The target was the conjugal transfer protein TraL from Gammaproteobacteria.

Target sequence: MKRKYFSIAVISLTLSIPAFAADQDDCAIWLCLPTGFPSGCSGAKSAFKNRIKHLRPPLPDLMSCVVDAPDGTMPNMDYQMGVVSYIPASQKCVKYEITGYGNTGPQYNCTQYEEIPAHYVDGPCIPSSYSSGTGPNGCTATHNYITVYQDGGVIGETYYWN

Starting minibinder sequence: MITDEEIIEIAKEKLRELKEEYGADKTLYLLFKSNEEGTRNAMALFRKEEDEEYQRIYLFLIKVTRKEDGSYEIKVEELFSYERKIQ

Modelled complex:
């Protein structure tokens, strides 16, 4: 009969503090980040930025956010982080006109441009000013990314920031 | 107060209804501790493959509030949806 008194002190102290100090906004990062933090996700976006600023893992421990799995199975979620090179928007000439003739043949001028949108290329941006610079041509910055997975499949979109 | 067992059962039933209504092939959800007594939240991401190239992503918020008479109020909000190419 004396062993029943130990259960009260241990359970009430351990369950109420660590798992749910990460509030709803932290846990929502798991679903909001793959969507790009739409307007209903502003709290989660702020929590994500705060985690990055304080050098904490960008997402909280999943099990601290899930009480029970649907249908008795646990969610199998993970994420990967890495870096990419940012290539800013540019233009490509797509139409030429002859403006004259020189000794080596016709001379051309561009009369129409096509926009090339900003995009990412795998790997860090290594400026060509370094002697061993082999970064992607035209890159200006290295950005971070996170991709969220469920059961080994990508969910949502890869999120880029910096 | 809504117990963990209660919110799980309510959320599962509602999410099953939404998944069938939207024709989604995958659902992921998280349960959250509410800031308000008697209210619990479930956030769900629904994924529906349109074909081999495209999928549609939905983000829902389900709020469950226990009223003083013991009944539940369930509010569903579609926060976001869009079509994207499968990677």
């Amino acid at each position: 009969m004396k062993r029943k008194y130990f259960s009260i002190a241990v359970i009430s102290l351990t369950l109420s503090i660590p798992a749910f100090a990460a509030d709803q906004d932290d846990c929502a990062i798991w679903l909001c980040l793959p969507t790009g933090f739409p307007s209903g996700c502003s709290g989660a976006k702020s929590a994500f930025k705060n985690r990055i600023k304080h050098l904490r893992p960008p997402l909280p421990d999943l099990m601290s956010c899930v009480v029970d799995a649907p249908d008795g199975t646990m969610p199998n979620m993970d994420y990967q982080m890495g870096v990419v090179s940012y290539i800013p928007a540019s233009q490509k000439c797509v139409k030429y006109e002859i403006t004259g003739y020189g000794n080596t043949g016709p001379q051309y001028n561009c009369t129409q441009y096509e926009e090339i949108p900003a995009h990412y290329v795998d790997g860090p941006c290594i400026p060509s000013s370094y002697s061993s610079g082999t970064g992607p041509n035209g890159c200006t910055a290295t950005h971070n990314y996170i991709t969220v997975y469920q059961d080994g499949g990508v969910i949502g979109e890869t999120y880029y920031w910096n | 107060m809504i117990t963990d067992e209660e919110i799980i059962e309510i959320a599962k039933e509602k999410l099953r209804e939404l998944k069938e209504e939207y024709g989604a092939d995958k659902t992921l959800y998280l349960l959250f501790k509410s800031n308000e007594e008697g209210t619990r939240n479930a956030m769900a991401l629904f994924r529906k493959e349109e074909d081999e190239e495209y999928q549609r992503i939905y983000l829902f918020l389900i709020k469950v509030t226990r009223k003083e008479d013991g009944s539940y109020e369930i509010k569903v909000e579609e926060l976001f949806s869009y079509e994207r190419k499968i990677q």

All structures and outcomes here were computed predictions, and none was confirmed by experiment.

The first mutant changed L to Y at position 31 of the binder; predicted binding to the target was diminished. In the starting design, which served as the reference, this leucine sat on the first strand and only grazed target C65, V67 and D68. With tyrosine there, the binder could not be placed on the target with confidence. The large ring may have been hard to accommodate beside that stretch of the target, but there were no reliable new contacts to show it. The leucine stayed.

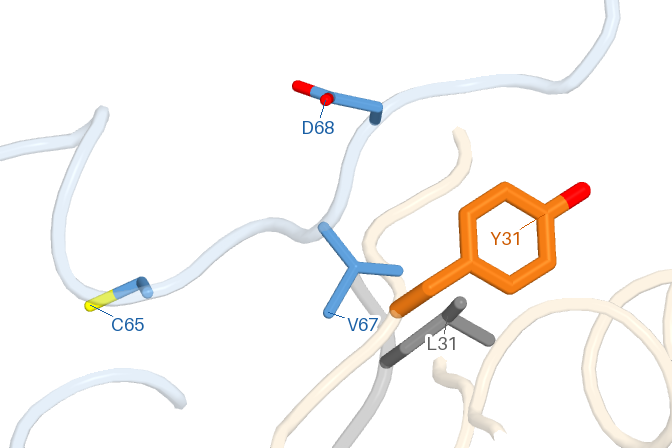
L to Y at binder position 31, with the old side chain in gray, the new one in orange, and target C65, V67 and D68 in blue. Each close-up shows one of several predicted models, with close polar atoms joined by dashes; the text follows the consensus of the predictions, so the two can differ.

When the binder was edited from L to V at position 28, it was predicted to bind far more strongly. The leucine, also on the first strand, had rested against target L31, M77 and Q150. Valine kept those partners and added target I155. Further along the binder, L30 now met target V66, while K33 lay against target C65 and formed a backbone-to-backbone hydrogen bond with it. Since a smaller side chain brought new contacts several residues away, it probably let the whole strand settle differently against the target. This mutant became the reference.

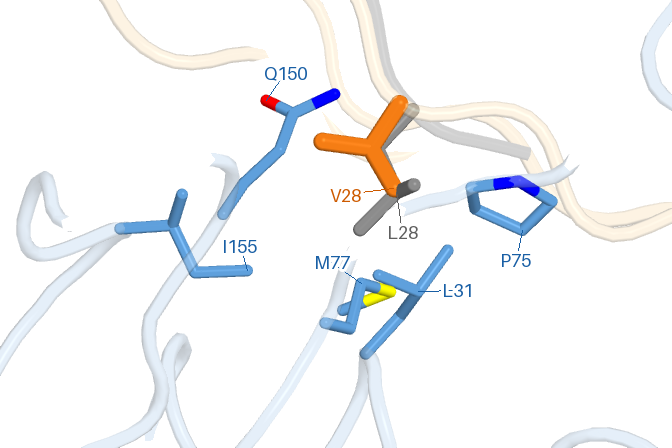
L to V at binder position 28, with target L31, P75, M77, Q150 and I155.

With L changed to R at position 45, computed binding went down sharply. On the binder's second strand, the leucine had made a nonpolar contact with target L31. Arginine lay against target I155 instead, while binder V28 and R47 both lost touch with that residue, and R47 gave up its hydrogen bond to target Q150. A long, charged side chain apparently suited this hydrophobic patch poorly and displaced its neighbours. The substitution was dropped.

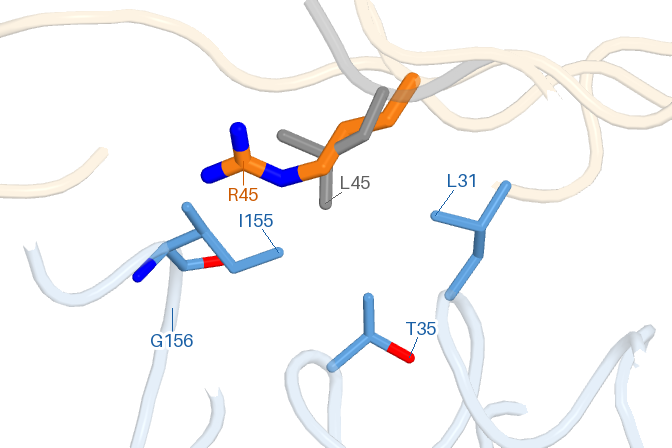
L to R at binder position 45, with target L31, T35, I155 and G156.

Under the paired substitutions Y to L at position 29 and Y to N at position 82, the modelled affinity hardly moved. Binder Y29, on the first strand, had only brushed target P75, and Y82, on the fourth, had leaned on target E157. Neither replacement held a steady contact. Hydrogen bonds from binder R47 to target Q150 and from binder R84 to the backbone of target G156 also disappeared. The contacts did not explain why these losses cost so little, and the reference was unchanged.

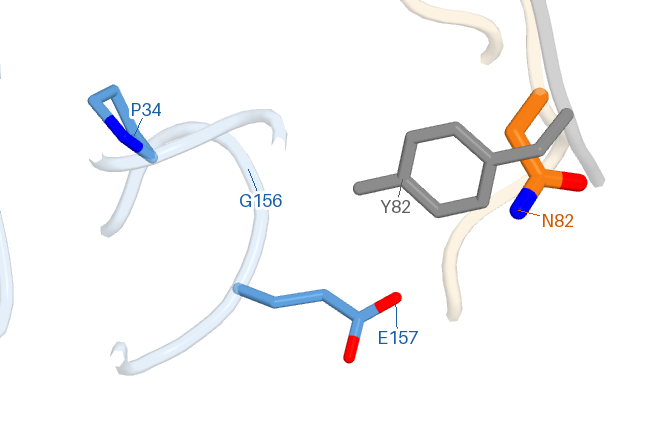
Y to N at binder position 82, with target P34, G156 and E157.

The next mutant carried F to I at position 32; predicted binding was greatly diminished. From the loop after the first strand, the phenylalanine had covered Q24, C27 and A28 on a target helix. Isoleucine reached Q24 and A28 but not C27. Binder V28 also parted from target I155, binder K33 parted from target S64, and binder L31 lost the backbone hydrogen bond it made with target V67 in the reference. Hydrophobicity alone seemed insufficient here, and the broad, flat ring may have helped seat the adjoining strand. F32 was retained.

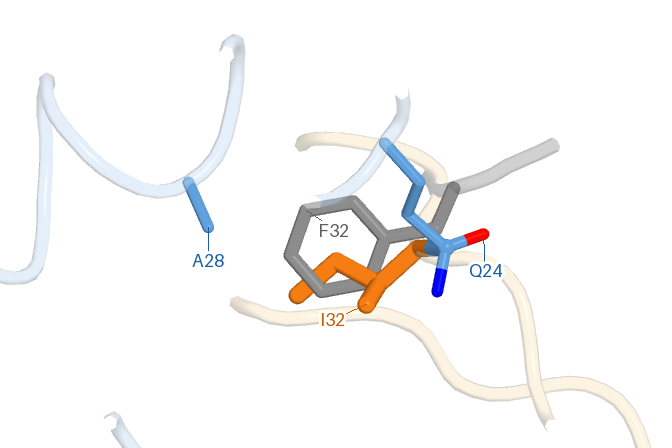
F to I at binder position 32, with the old binder laid onto the new pose beside target Q24 and A28.

Edited from L to I at position 31, the binder was expected to hold the target more strongly. Both residues lay against target V67 and shared a backbone-to-backbone hydrogen bond with it, so the contacts alone did not account for the gain. Isoleucine branches at its beta carbon and generally favors an extended backbone, and it may have steadied this pairing without the bulk of the tyrosine tried earlier. The mutant became the reference, now carrying V28 and I31.

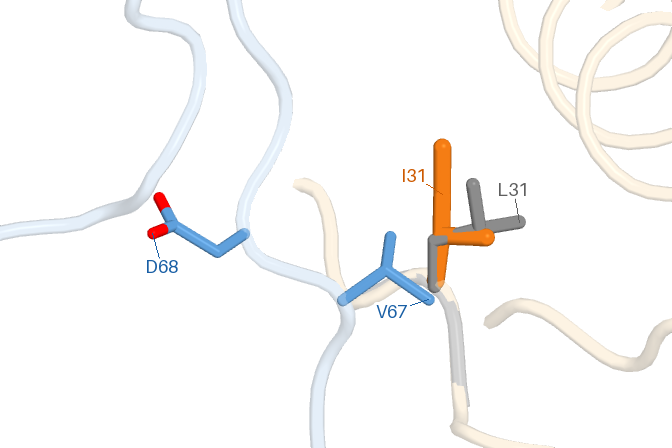
L to I at binder position 31, with target V67 and D68.

When M was changed to E at position 43, predicted binding went down steeply. This methionine on the second strand had nestled against target A28 and L31, both nonpolar helix residues. The glutamate mutant yielded no dependable bound arrangement. A likely reason was the cost of stripping water from a carboxylate and pressing it onto side chains that offered neither an opposite charge nor a hydrogen bond. The reference kept M43.

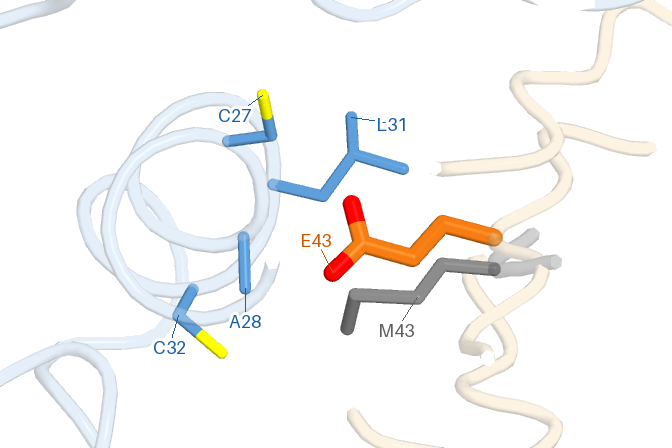
M to E at binder position 43, with target C27, A28, L31 and C32.

Under V to I at position 28 together with F to V at position 80, the computed affinity moved upward. Isoleucine touched the same target residues as valine, namely L31, M77, Q150 and I155, with an extra carbon that may have filled the space more fully. On the fourth strand, V80 kept the phenylalanine's contact with target P38 and added target T35. Elsewhere, binder K12 gained target A69, and binder Y82 lost a hydrogen bond to target E157. Neither substitution was tested alone, so the credit could not be divided. Both were carried into the new reference.

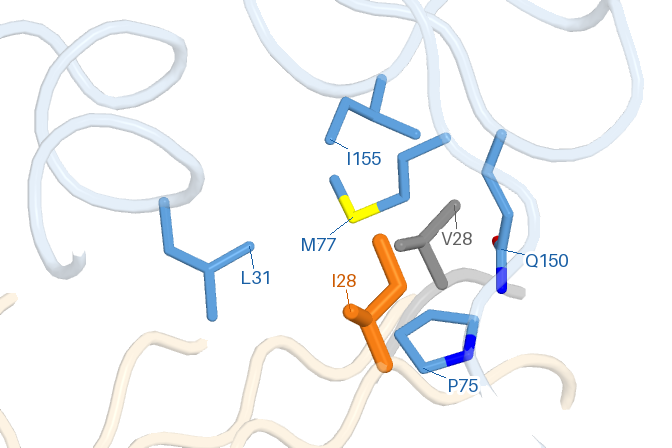
V to I at binder position 28, with target L31, P75, M77, Q150 and I155.

Another mutant had K to V at position 12; predicted binding was essentially preserved. From the binder's first helix, the lysine had stretched along target A69 and P70, whereas the shorter valine reached only P70. Binder L15 and R16 lost their hold on that proline, including the hydrogen bond from R16 to its backbone, while binder L30 gained target L62. Either the helix contributed little through this target loop or the new contact made up the difference. The substitution was not kept.

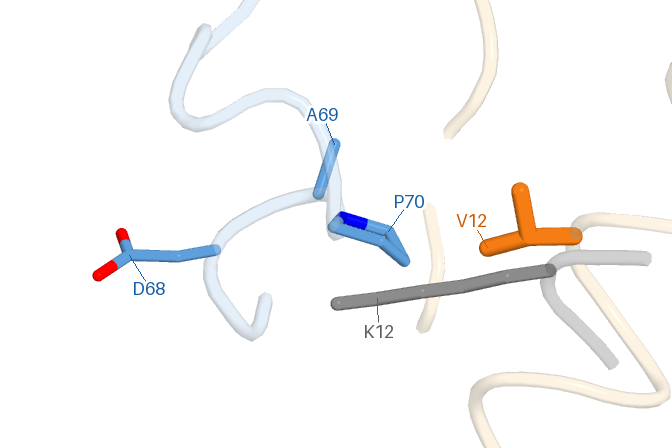
K to V at binder position 12, with target D68, A69 and P70.

When the binder was edited from I to F at position 28, it was predicted to bind about as strongly as before. The ring kept target L31 and M77 but exchanged Q150 and I155 for W30, L62 and P75. Binder L30 picked up target C27, L62 and C65, while binder K12 and L15 came away from the target loop around P70. The site thus seemed able to house a larger hydrophobic residue in a different way, and contact with target I155 was not indispensable. With no clear gain, I28 remained.

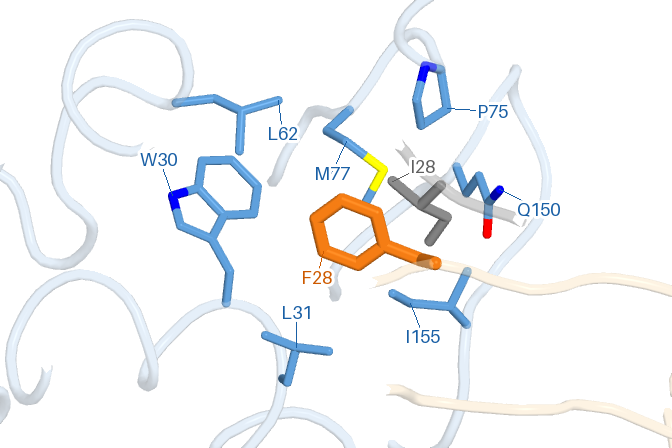
I to F at binder position 28, with target W30, L31, L62, P75, M77, Q150 and I155.

With I changed to T at position 28 and K to T at position 33, modelled binding went down. T28 still touched target L31, M77 and Q150 and formed a hydrogen bond to Q150, but it lost target I155, and binder T27 lost its backbone hydrogen bond to Q150. In the binder's loop, K33 had run along target S64, C65 and V66 and paired with the backbone of C65; threonine only skimmed the target. A new salt bridge between binder K12 and target D68 did not rescue the mutant. Added polarity at 28, the loosened loop at 33, or both could have been responsible, and neither substitution was carried forward.

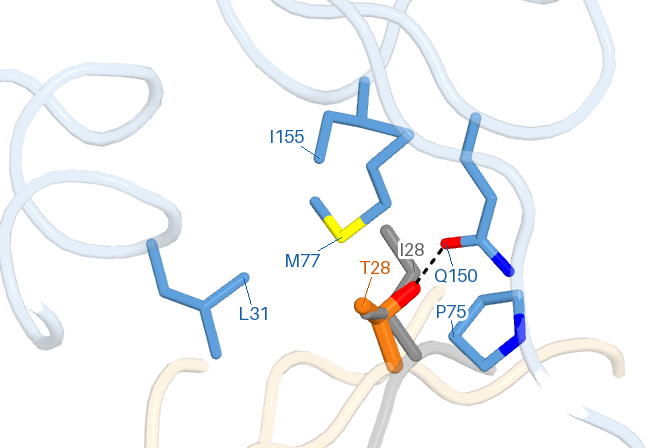
I to T at binder position 28, with target L31, P75, M77, Q150 and I155.

Under K to L at position 14 and K to R at position 33, the predicted affinity moved downward. Position 14, on the first helix, had no steady target contact with either residue. R33 kept the backbone pairing with target C65 and the contact with V66, and added hydrogen bonds to the backbones of target M63 and V66, though it no longer lay against S64 or C65. Meanwhile, binder K12 lost target A69, L15 lost target P70, and R16 lost its hydrogen bond to that proline. This mutant alone could not show which substitution was costly. The reference stood.

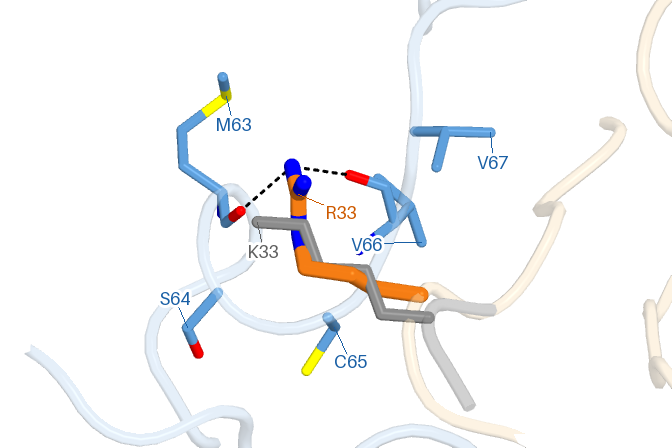
K to R at binder position 33, with target M63, S64, C65, V66 and V67.

The following mutant carried only K to R at position 33; computed binding was roughly preserved. Arginine again paired with the backbone of target C65 and hydrogen bonded to the backbones of M63 and V66, and it rested on C65 and V66. The extra hydrogen bonds brought no clear benefit, so K33 stayed. The comparison pointed to L14, alone or in combination with R33, as the liability in the previous mutant. A residue without target contacts may still have influenced how the helix sat.

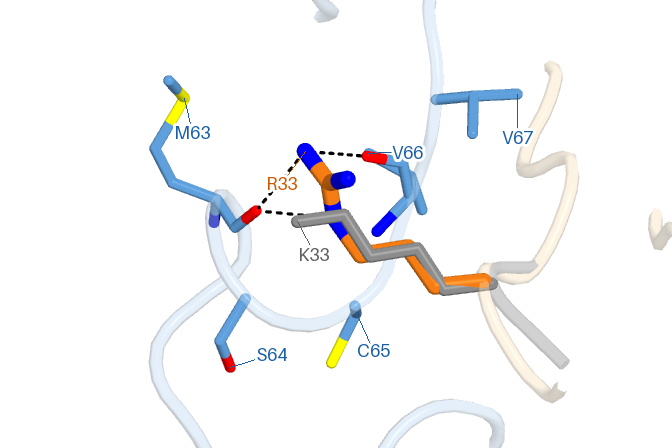
K to R at binder position 33, with the old binder laid onto the new pose beside target M63 through V67.

Edited from K to Y at position 14 and from K to L at position 33, the binder was expected to bind less strongly. Y14, like the lysine before it, made no steady target contact. L33 touched target V67 but gave up S64, C65 and V66, along with the backbone pairing to C65. Binder K12 and L15 lost target P70, and binder T27 lost its hydrogen bond to target Q150. The missing pairing recalled the T33 mutant, and the loosened helix recalled the L14 mutant, so either substitution might have contributed. Both were discarded.

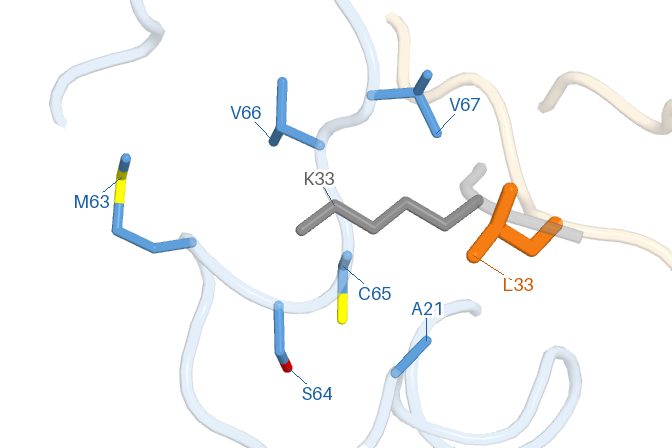
K to L at binder position 33, with target A21 and M63 through V67.

When L was changed to M at position 61, predicted binding stayed about where it was. The leucine on the third strand had no lasting contact with the target, and methionine only just reached target G40. Binder K12 lost target A69. Exchanging similar nonpolar residues at the margin of the interface appeared to matter little, and L61 was retained.

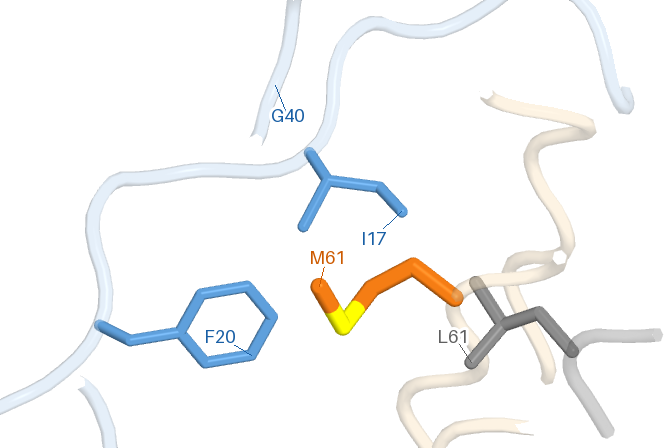
L to M at binder position 61, with target I17, F20 and G40.

Under I to H at position 28 and K to L at position 75, the modelled affinity moved downward. Histidine hydrogen bonded to target Q150 and touched I155, but left target L31 and M77. Binder T27 and R47 both lost their hydrogen bonds to Q150, although binder L30 gained target W30, P75 and M77. Position 75, on the fourth strand, had no steady contact before or after. As with threonine, a polar residue at 28 seemed to gain its hydrogen bond at the expense of existing ones, though an indirect effect of L75 could not be excluded. Neither substitution was kept.

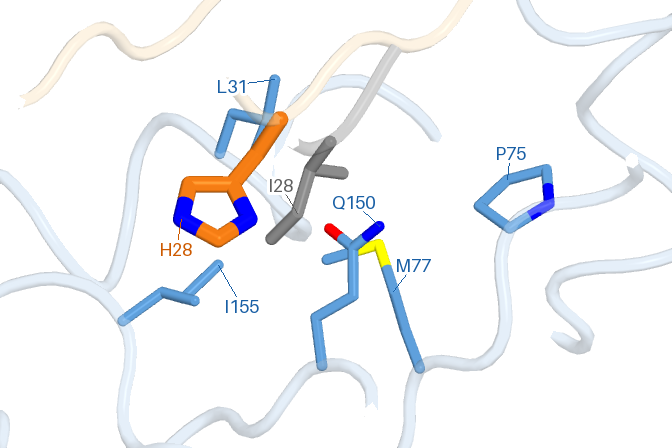
I to H at binder position 28, with target L31, P75, M77, Q150 and I155.

A further mutant had K to T at position 63; predicted binding was largely preserved. Neither residue at this third-strand position engaged the target steadily, which probably explained the tolerance. Binder M43 gained target C32, and binder K12 lost target A69. The reference did not change.

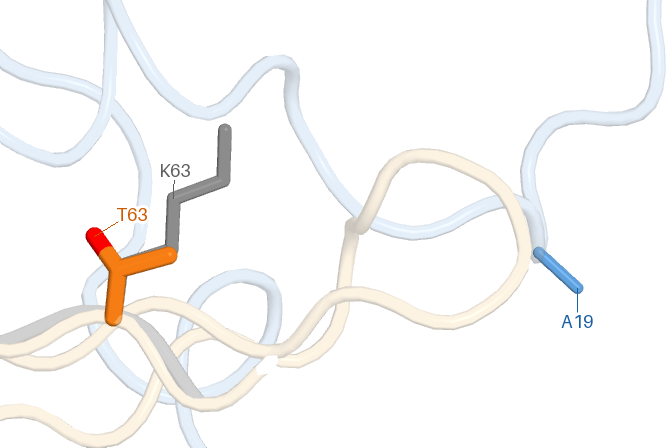
K to T at binder position 63, with target A19.

The best design overall was the eighth mutant. It differed from the start by L to I at position 28, L to I at position 31 and F to V at position 80. Its interface was modelled with confidence, and its predicted binding was far stronger than that of the starting design.

Final sequence: MITDEEIIEIAKEKLRELKEEYGADKTIYLIFKSNEEGTRNAMALFRKEEDEEYQRIYLFLIKVTRKEDGSYEIKVEELVSYERKIQ

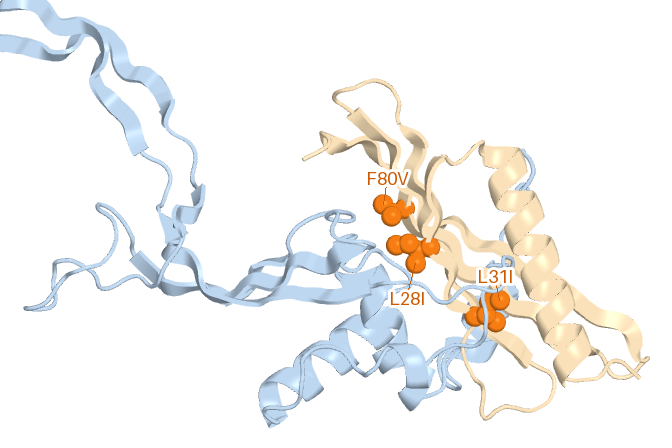
The whole final complex, with the target in pale blue, the binder in pale orange and the side chains that differ from the start as orange spheres.

Taken together, the predictions favored a nonpolar binder surface around target L31, supplied by I28, L30, M43, L45 and L59. Position 28 did well with valine or isoleucine in place of leucine, and phenylalanine matched isoleucine. Position 31 favored isoleucine over leucine beside target V67, and position 32 favored its aromatic ring against target Q24, C27 and A28. At position 33, lysine or arginine maintained the backbone pairing with target C65. Valine at 80 fitted against target T35 and P38, although its own contribution was not isolated. Binder positions 12, 29, 61, 63 and 82 tolerated the substitutions tried.

The predictions argued most strongly against putting a charge at binder position 43 or 45 and against removing the ring at 32, and they also disfavored tyrosine at 31. With less certainty, because these came in pairs, they disfavored polar residues at 28, threonine or leucine at 33, and leucine or tyrosine at 14. They favored well-fitted hydrophobic side chains and intact backbone pairing with target C65 and V67 over additional side-chain hydrogen bonds.